Client: Here are the sequences. How does the starting nanobody sit?

Target, an antibiotic biosynthesis monooxygenase from a Gammaproteobacteria bacterium: MIALLAKMSVVEGREAEFEAVMGELIASVRANEPGNKLYTLVKNDSGYTVMELYENQEALVAHGQSEHFRAAGPKFAGLLAGRPELQQFEVVA

Starting nanobody: QVQLAESGGGLVQAGGSLRLSCAASGRTDSIFQMGWFRQAPGKERDFVAGIALFLDYTYYADSVKGRFTITRDNYKNTLYLQMDSLKPEDTAVYYCKGYYYDSDTEETEAVWGQGTLVTVSS

Co-folded model of the target and the binder:
Amino acid sequence: MIALLAKMSVVEGREAEFEAVMGELIASVRANEPGNKLYTLVKNDSGYTVMELYENQEALVAHGQSEHFRAAGPKFAGLLAGRPELQQFEVVA
Amino acid sequence: QVQLAESGGGLVQAGGSLRLSCAASGRTDSIFQMGWFRQAPGKERDFVAGIALFLDYTYYADSVKGRFTITRDNYKNTLYLQMDSLKPEDTAVYYCKGYYYDSDTEETEAVWGQGTLVTVSS
Repeated sequence: MIALLAKMSVVEGREAEFEAVMGELIASVRANEPGNKLYTLVKNDSGYTVMELYENQEALVAHGQSEHFRAAGPKFAGLLAGRPELQQFEVVA
Repeated sequence: QVQLAESGGGLVQAGGSLRLSCAASGRTDSIFQMGWFRQAPGKERDFVAGIALFLDYTYYADSVKGRFTITRDNYKNTLYLQMDSLKPEDTAVYYCKGYYYDSDTEETEAVWGQGTLVTVSS
């Protein structure tokens, strides 16, 4: 099982728009990706993080190649203040 | 429109390394996802590695994971594929693919490069 944390920097004042785009993507992932076990947006004082769990590498590739993930790309235009920081983990327990 | 041009292919011994480049030109600021595909003689074009630029998210086919690394230089509008521990099975024409948003048509468009040949000898 594979876990990802994607730290997201959002343009000040565009948070509601970002959350709306992420909400649509999350709904599509949950509806169309049986190999995804968690896809959720969280936040704290440091900002936003997307938390993801995939059954295996094939599930992760399916997510990256999915039409709903591709369709989300243009919707993030102007919403991100910098490059997301992605960390990938092996699930041990 | 967006145009893609691959380079860096060639002949290499098994166990060797190559770095492929894919130079993007045109409305490159509209590109939001890119990837590498390969086609061996008589076979279909297979996925190798992808990057979603809006999330800096990378993903790899199982056959290349741990050996290949996809990266992008935003300043040069260039996608790279670092290929290490090459095997004869990696012999193929390698293609760069991009997805961009065309504001004139209000549609997502796909574009391919011309391909670059990689030959891995045993």

Consultant: Every structure and binding outcome here is computed, not measured. Numbering is sequential along each chain, not by antibody convention. The binder's CDR2 lies around target Phe69, reaching into the neighboring strands. CDR1 and CDR3 meet the helical stretch from target Arg70 to Pro74, while the framework touches target Gln57, Val61 and Gln65.

Client: In the binder, CDR2's Ala52 touches target Phe69, and CDR3's Thr108 has no steady partner. Does A52F+T108W do anything to binding?

Consultant: Yes, it is predicted to weaken it. No reliable bound arrangement emerges. Added bulk may crowd the interface, but neither mutation can be singled out.

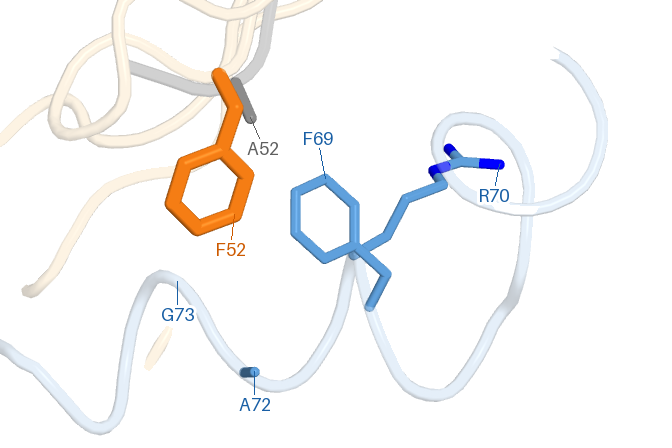
A52F near target Phe69 and Arg70, with the old side chain gray, the new one orange and target residues blue. The close-ups each come from a single predicted structure, whose polar contacts are dashed; the description keeps to bonds found in a majority of the models.

Client: CDR3's Tyr99 lies against target Arg70 and hydrogen-bonds to it. Is Y99F beneficial, detrimental or neutral?

Consultant: Neutral, as predicted. The ring keeps its contact without the hydrogen bond, suggesting the hydroxyl adds little. The parent, our best design so far, stays.

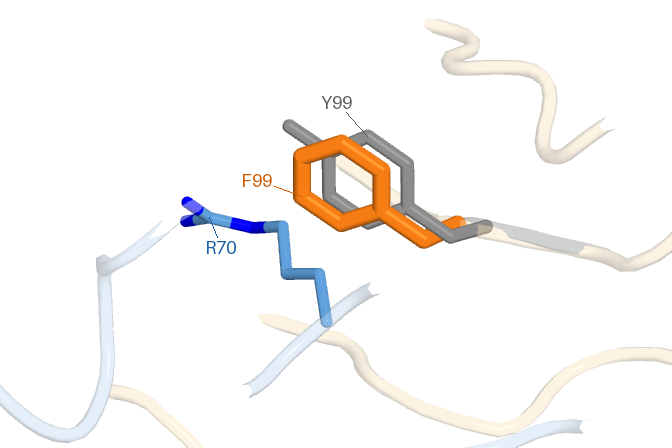
Y99F beside target Arg70.

Client: CDR2's Tyr57 touches target Leu4, Leu60, His63, Phe69 and Leu86. Your verdict on Y57L: tighter, looser or the same?

Consultant: Much tighter in the model, so this becomes the parent. Leu57 retains only Phe69 and Leu86, and binder Leu55 loses target Pro84. Lost contacts don't explain a gain, but a smaller, wholly nonpolar side chain may fit this hydrophobic site with less strain.

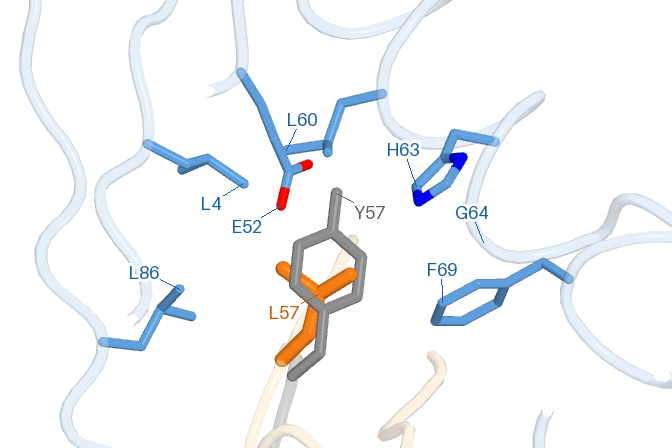
Y57L among target Leu4, Leu60, His63, Phe69 and Leu86.

Client: Back to binder Ala52, against target Phe69. Is A52E a stronger binder, a weaker one or no change?

Consultant: A far weaker predicted binder, with no dependable placement. Glutamate probably forces both bulk and charge against the aromatic ring.

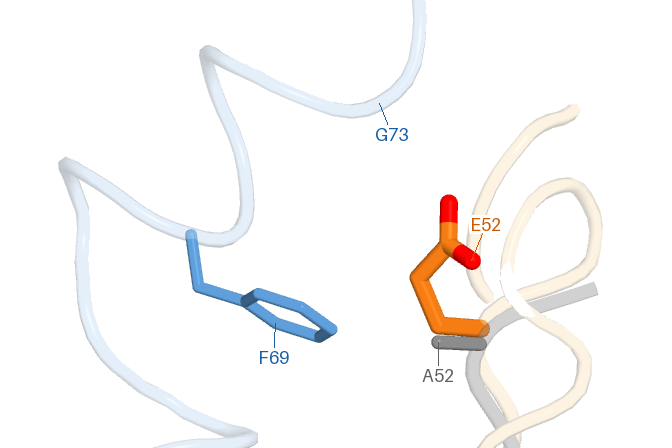
A52E near target Phe69 and Gly73.

Client: CDR2's Asp56 forms a salt bridge with target Arg83, and binder Thr108 now grazes target Pro74. Tighter or looser after D56G+T108I?

Consultant: Tighter, by prediction, and both mutations carry forward. Gly56 gives up the salt bridge and only brushes target Pro84 and Leu86, while Ile108 settles against Arg70 and Pro74. Extra nonpolar contact or a freer loop could help, but the credit can't be divided.

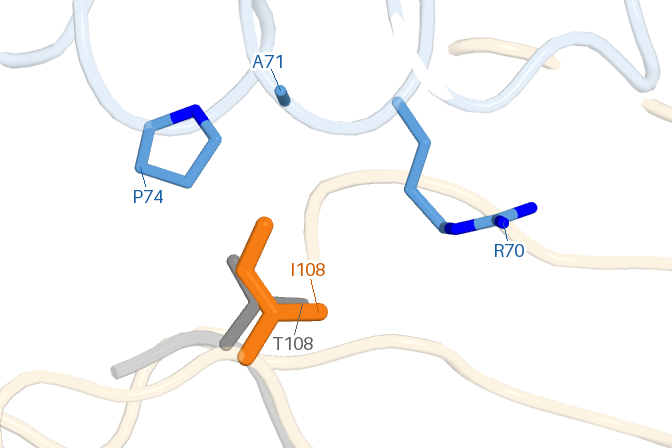
T108I beside target Arg70, Ala71 and Pro74.

Client: CDR3's Tyr101 rests on target Pro74. Does Y101W affect binding at all?

Consultant: Not really, it is predicted to be neutral, so Tyr101 stays. Tryptophan rests on the same proline, which either ring seems to cover adequately.

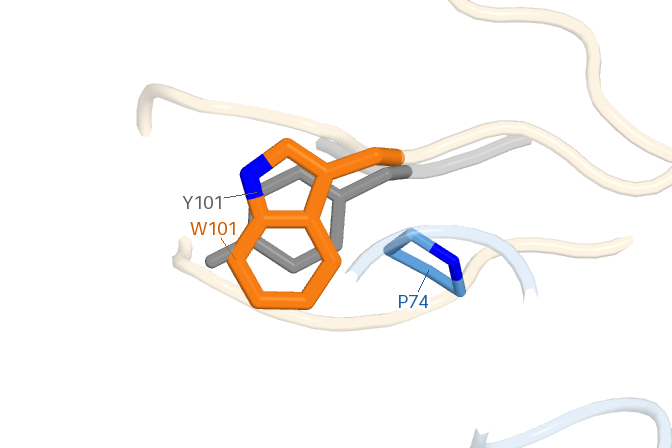
Y101W beside target Pro74.

Client: CDR2's Phe54 contacts target Phe69, Gly73 and Phe76. Which label suits F54D?

Consultant: Strongly detrimental in the prediction, with no trustworthy complex. Burying a carboxylate among those aromatic rings would likely cost its hydration with little in return.

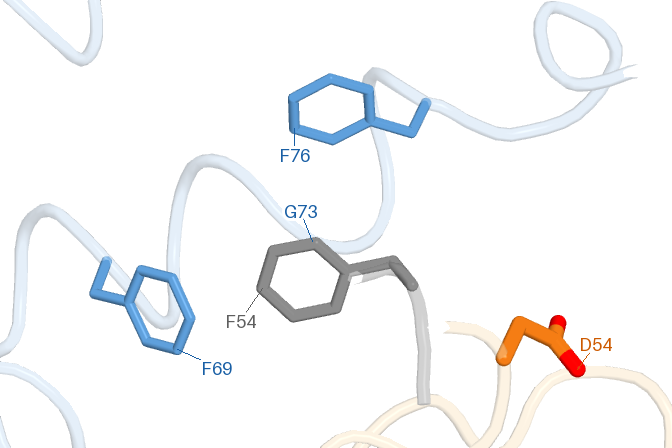
F54D overlaid on the parent's pose, near target Phe69, Gly73 and Phe76.

Client: CDR1's Phe32 covers target Arg70, Gly73 and Pro74. What is the verdict on F32D?

Consultant: Much looser predicted binding. Asp32 touches only Gly73, and binder Gln33 loses its hydrogen bond to the backbone of target Gly64. Despite the nearby arginine, this site appears to favor a broad nonpolar face over a negative charge.

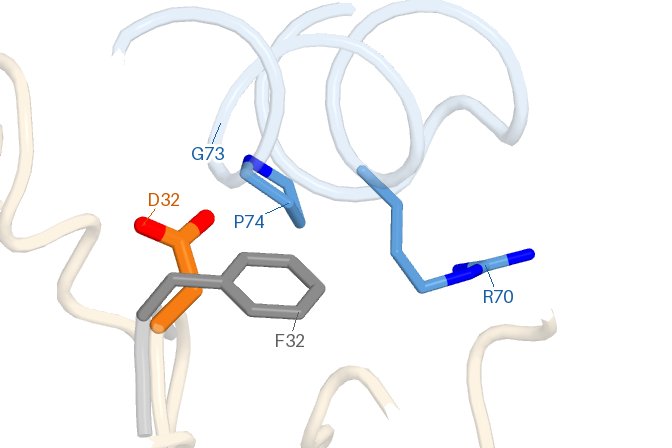
F32D near target Arg70, Gly73 and Pro74.

Client: Binder Phe54 meets target Phe69, Gly73 and Phe76, and its neighbor Leu55 meets target Met8 and Phe69. How would you sort F54L+L55I?

Consultant: Under no predicted change, so the parent stands. Leu54 lightly brushes target Gly73, Phe76, Ala77, Leu80 and Pro84. Ile55 contacts Phe69 and Pro84, and binder Tyr59 picks up target Val61. Together, these hydrophobic replacements seem to offer an equivalent fit.

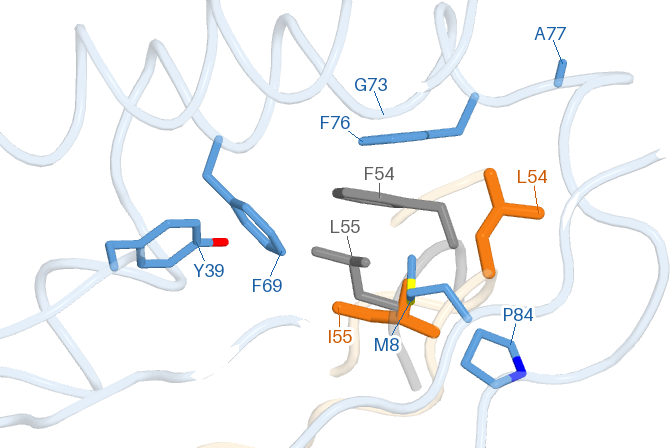
F54L+L55I among target Met8, Phe69, Phe76 and Pro84.

Client: CDR2's Tyr59 lies on target Gly64 and hydrogen-bonds to its backbone. Pair it with Phe54, at the same aromatic patch: tighter or looser after F54N+Y59M?

Consultant: Far looser, the model says, and it finds no convincing arrangement. Asparagine brings polarity to a greasy site, and methionine cannot supply tyrosine's hydroxyl. Either or both could be responsible.

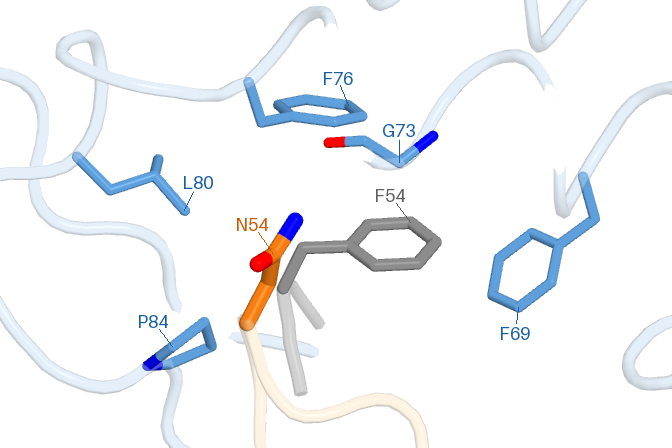
F54N overlaid on the parent's pose, near target Phe69, Phe76 and Leu80.

Client: Binder Ile108 sits against target Arg70 and Pro74. Does I108F alter binding?

Consultant: Yes, it sharply weakens predicted binding, leaving the placement uncertain. A rigid ring may be the wrong shape for this spot on the helix.

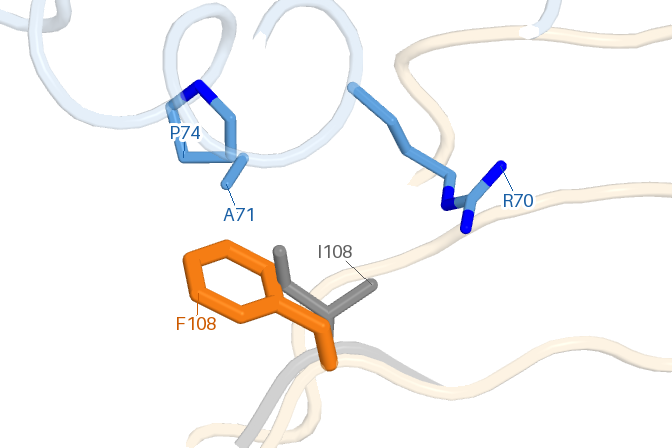
I108F beside target Arg70, Ala71 and Pro74.

Client: Again take binder Phe54, against target Phe69, Gly73 and Phe76. Is F54Y beneficial, detrimental or neutral?

Consultant: Highly detrimental, as modelled, with no settled complex. Only a hydroxyl is added, so the pocket probably lacks room or a partner for it. That fits the pattern here: aspartate and asparagine also appear in losing designs, while leucine appears in a neutral one.

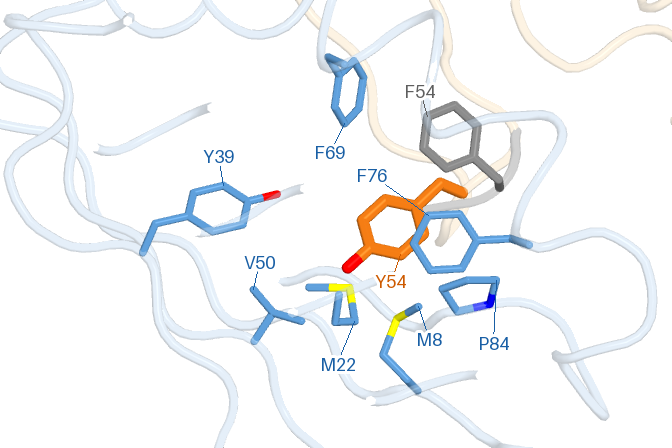
F54Y overlaid on the parent's pose, among target Met8, Tyr39, Phe69 and Phe76.

Client: Binder Leu55 touches target Met8 and Phe69. Your verdict on L55M?

Consultant: Tighter in the prediction, making it the new parent. Met55 keeps those partners and reaches target Val50 on a strand. Its longer, flexible chain plausibly extends further into the hydrophobic pocket.

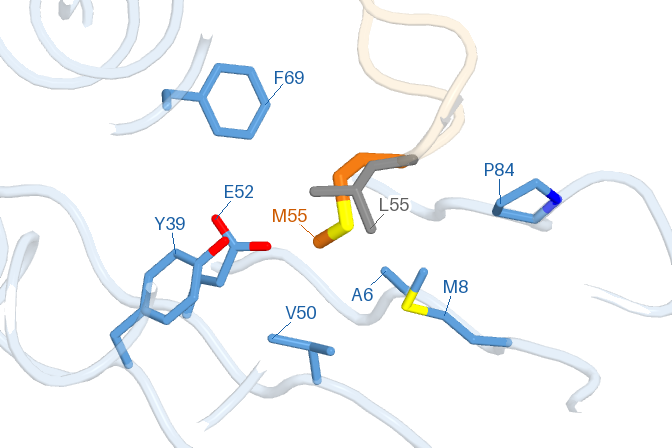
L55M among target Met8, Val50 and Phe69.

Client: Binder Gly56 just skims target Pro84 and Leu86. Is G56F stronger, weaker or unchanged?

Consultant: A weaker binder, computationally. Phe56 leans on target Arg83, but binder Met55 loses target Val50. The ring may shift the loop, trading a deeper contact for a peripheral one.

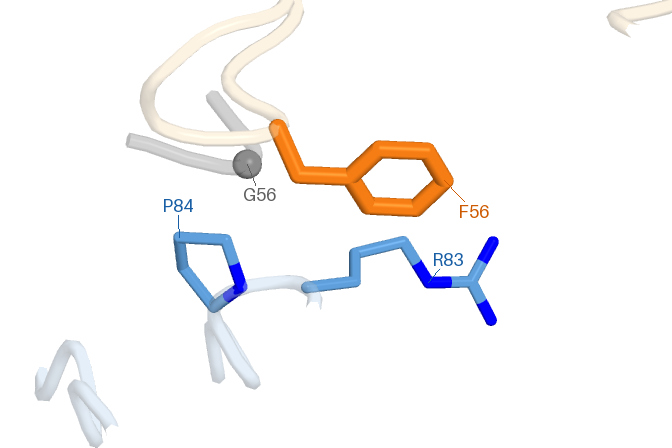
G56F beside target Arg83 and Pro84.

Client: Binder Tyr59 holds target Gly64 through contact and a backbone hydrogen bond, and Ile108 touches target Arg70, Ala71 and Pro74. Tighter or looser after Y59L+I108L?

Consultant: Much looser, by prediction. Leu59 touches target Leu60, Val61 and Gly64 but lacks the hydrogen bond. Leu108 keeps Ala71 and Pro74 while losing Arg70, and binder Met55 again loses Val50. The missing bond and the altered branching are both suspects.

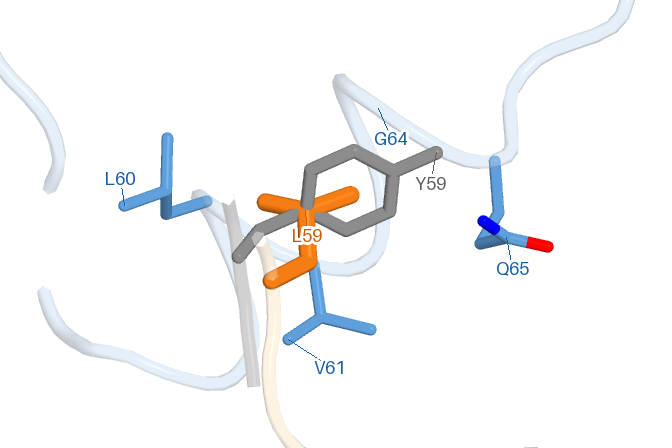
Y59L near target Leu60, Val61, Gly64 and Gln65.

Client: CDR3's Glu109 has no consistent target contact. Does E109Y do anything?

Consultant: Not really, predicted binding is about the same. Tyrosine finds no lasting partner either, which probably explains it. Glu109 stays.

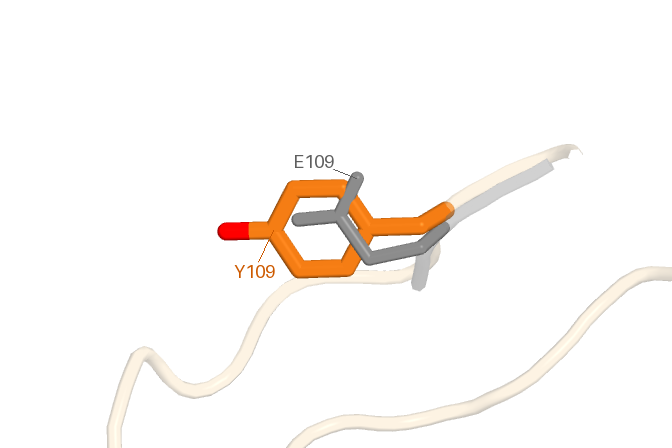
E109Y, with no target residue close enough to draw.

Client: Binder Met55 nestles among target Met8, Val50 and Phe69. Which label for M55F?

Consultant: Detrimental, according to the model. Phe55 keeps Met8 and Phe69 and exchanges Val50 for target Leu25 and Phe76. Meanwhile binder Phe54 leaves Phe69 for target Ala77 and Leu80. The ring seems to displace its neighbor, whereas methionine fits alongside it.

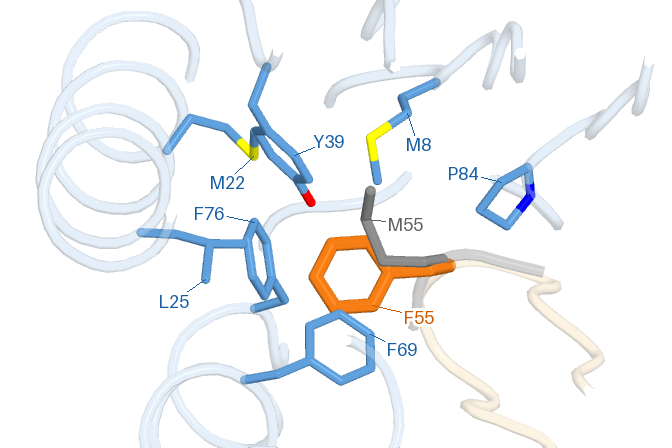
M55F among target Met8, Leu25, Phe69 and Phe76.

Client: Which design is best overall?

Consultant: The one carrying L55M+D56G+Y57L+T108I. It has a confidently modelled interface and is predicted to bind far better than the start.

Final nanobody: QVQLAESGGGLVQAGGSLRLSCAASGRTDSIFQMGWFRQAPGKERDFVAGIALFMGLTYYADSVKGRFTITRDNYKNTLYLQMDSLKPEDTAVYYCKGYYYDSDTEEIEAVWGQGTLVTVSS

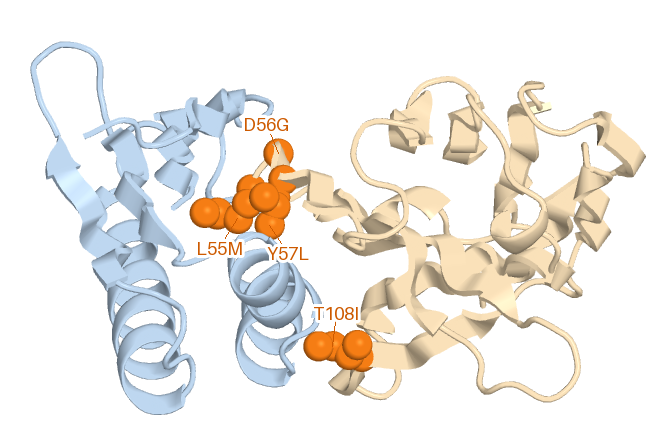
The whole final complex, with the target pale blue, the binder pale orange and side chains that differ from the start as orange spheres.

Client: So what does this target want from a binder?

Consultant: The predictions favor well-fitted nonpolar side chains around target Phe69. In the binder, that means small Ala52, hydroxyl-free Phe54, flexible Met55 reaching target Met8 and Val50, and leucine rather than tyrosine at position 57. Along the target's Arg70 to Pro74 stretch, they favor binder Phe32 and Ile108, with some choice of aromatic ring at 99 and 101.

Binder Gly56 belongs in that set, though its benefit is seen only together with Ile108. Keeping binder Gln33 and Tyr59, which hydrogen-bond to the backbone of target Gly64, looks prudent, although neither is changed alone in any step. The predictions argue against negative charge at binder positions 32, 52 and 54, polar groups at 54, and bulky rings at 55, 56 and 108. Here, fit appears to matter more than how many residues a side chain touches.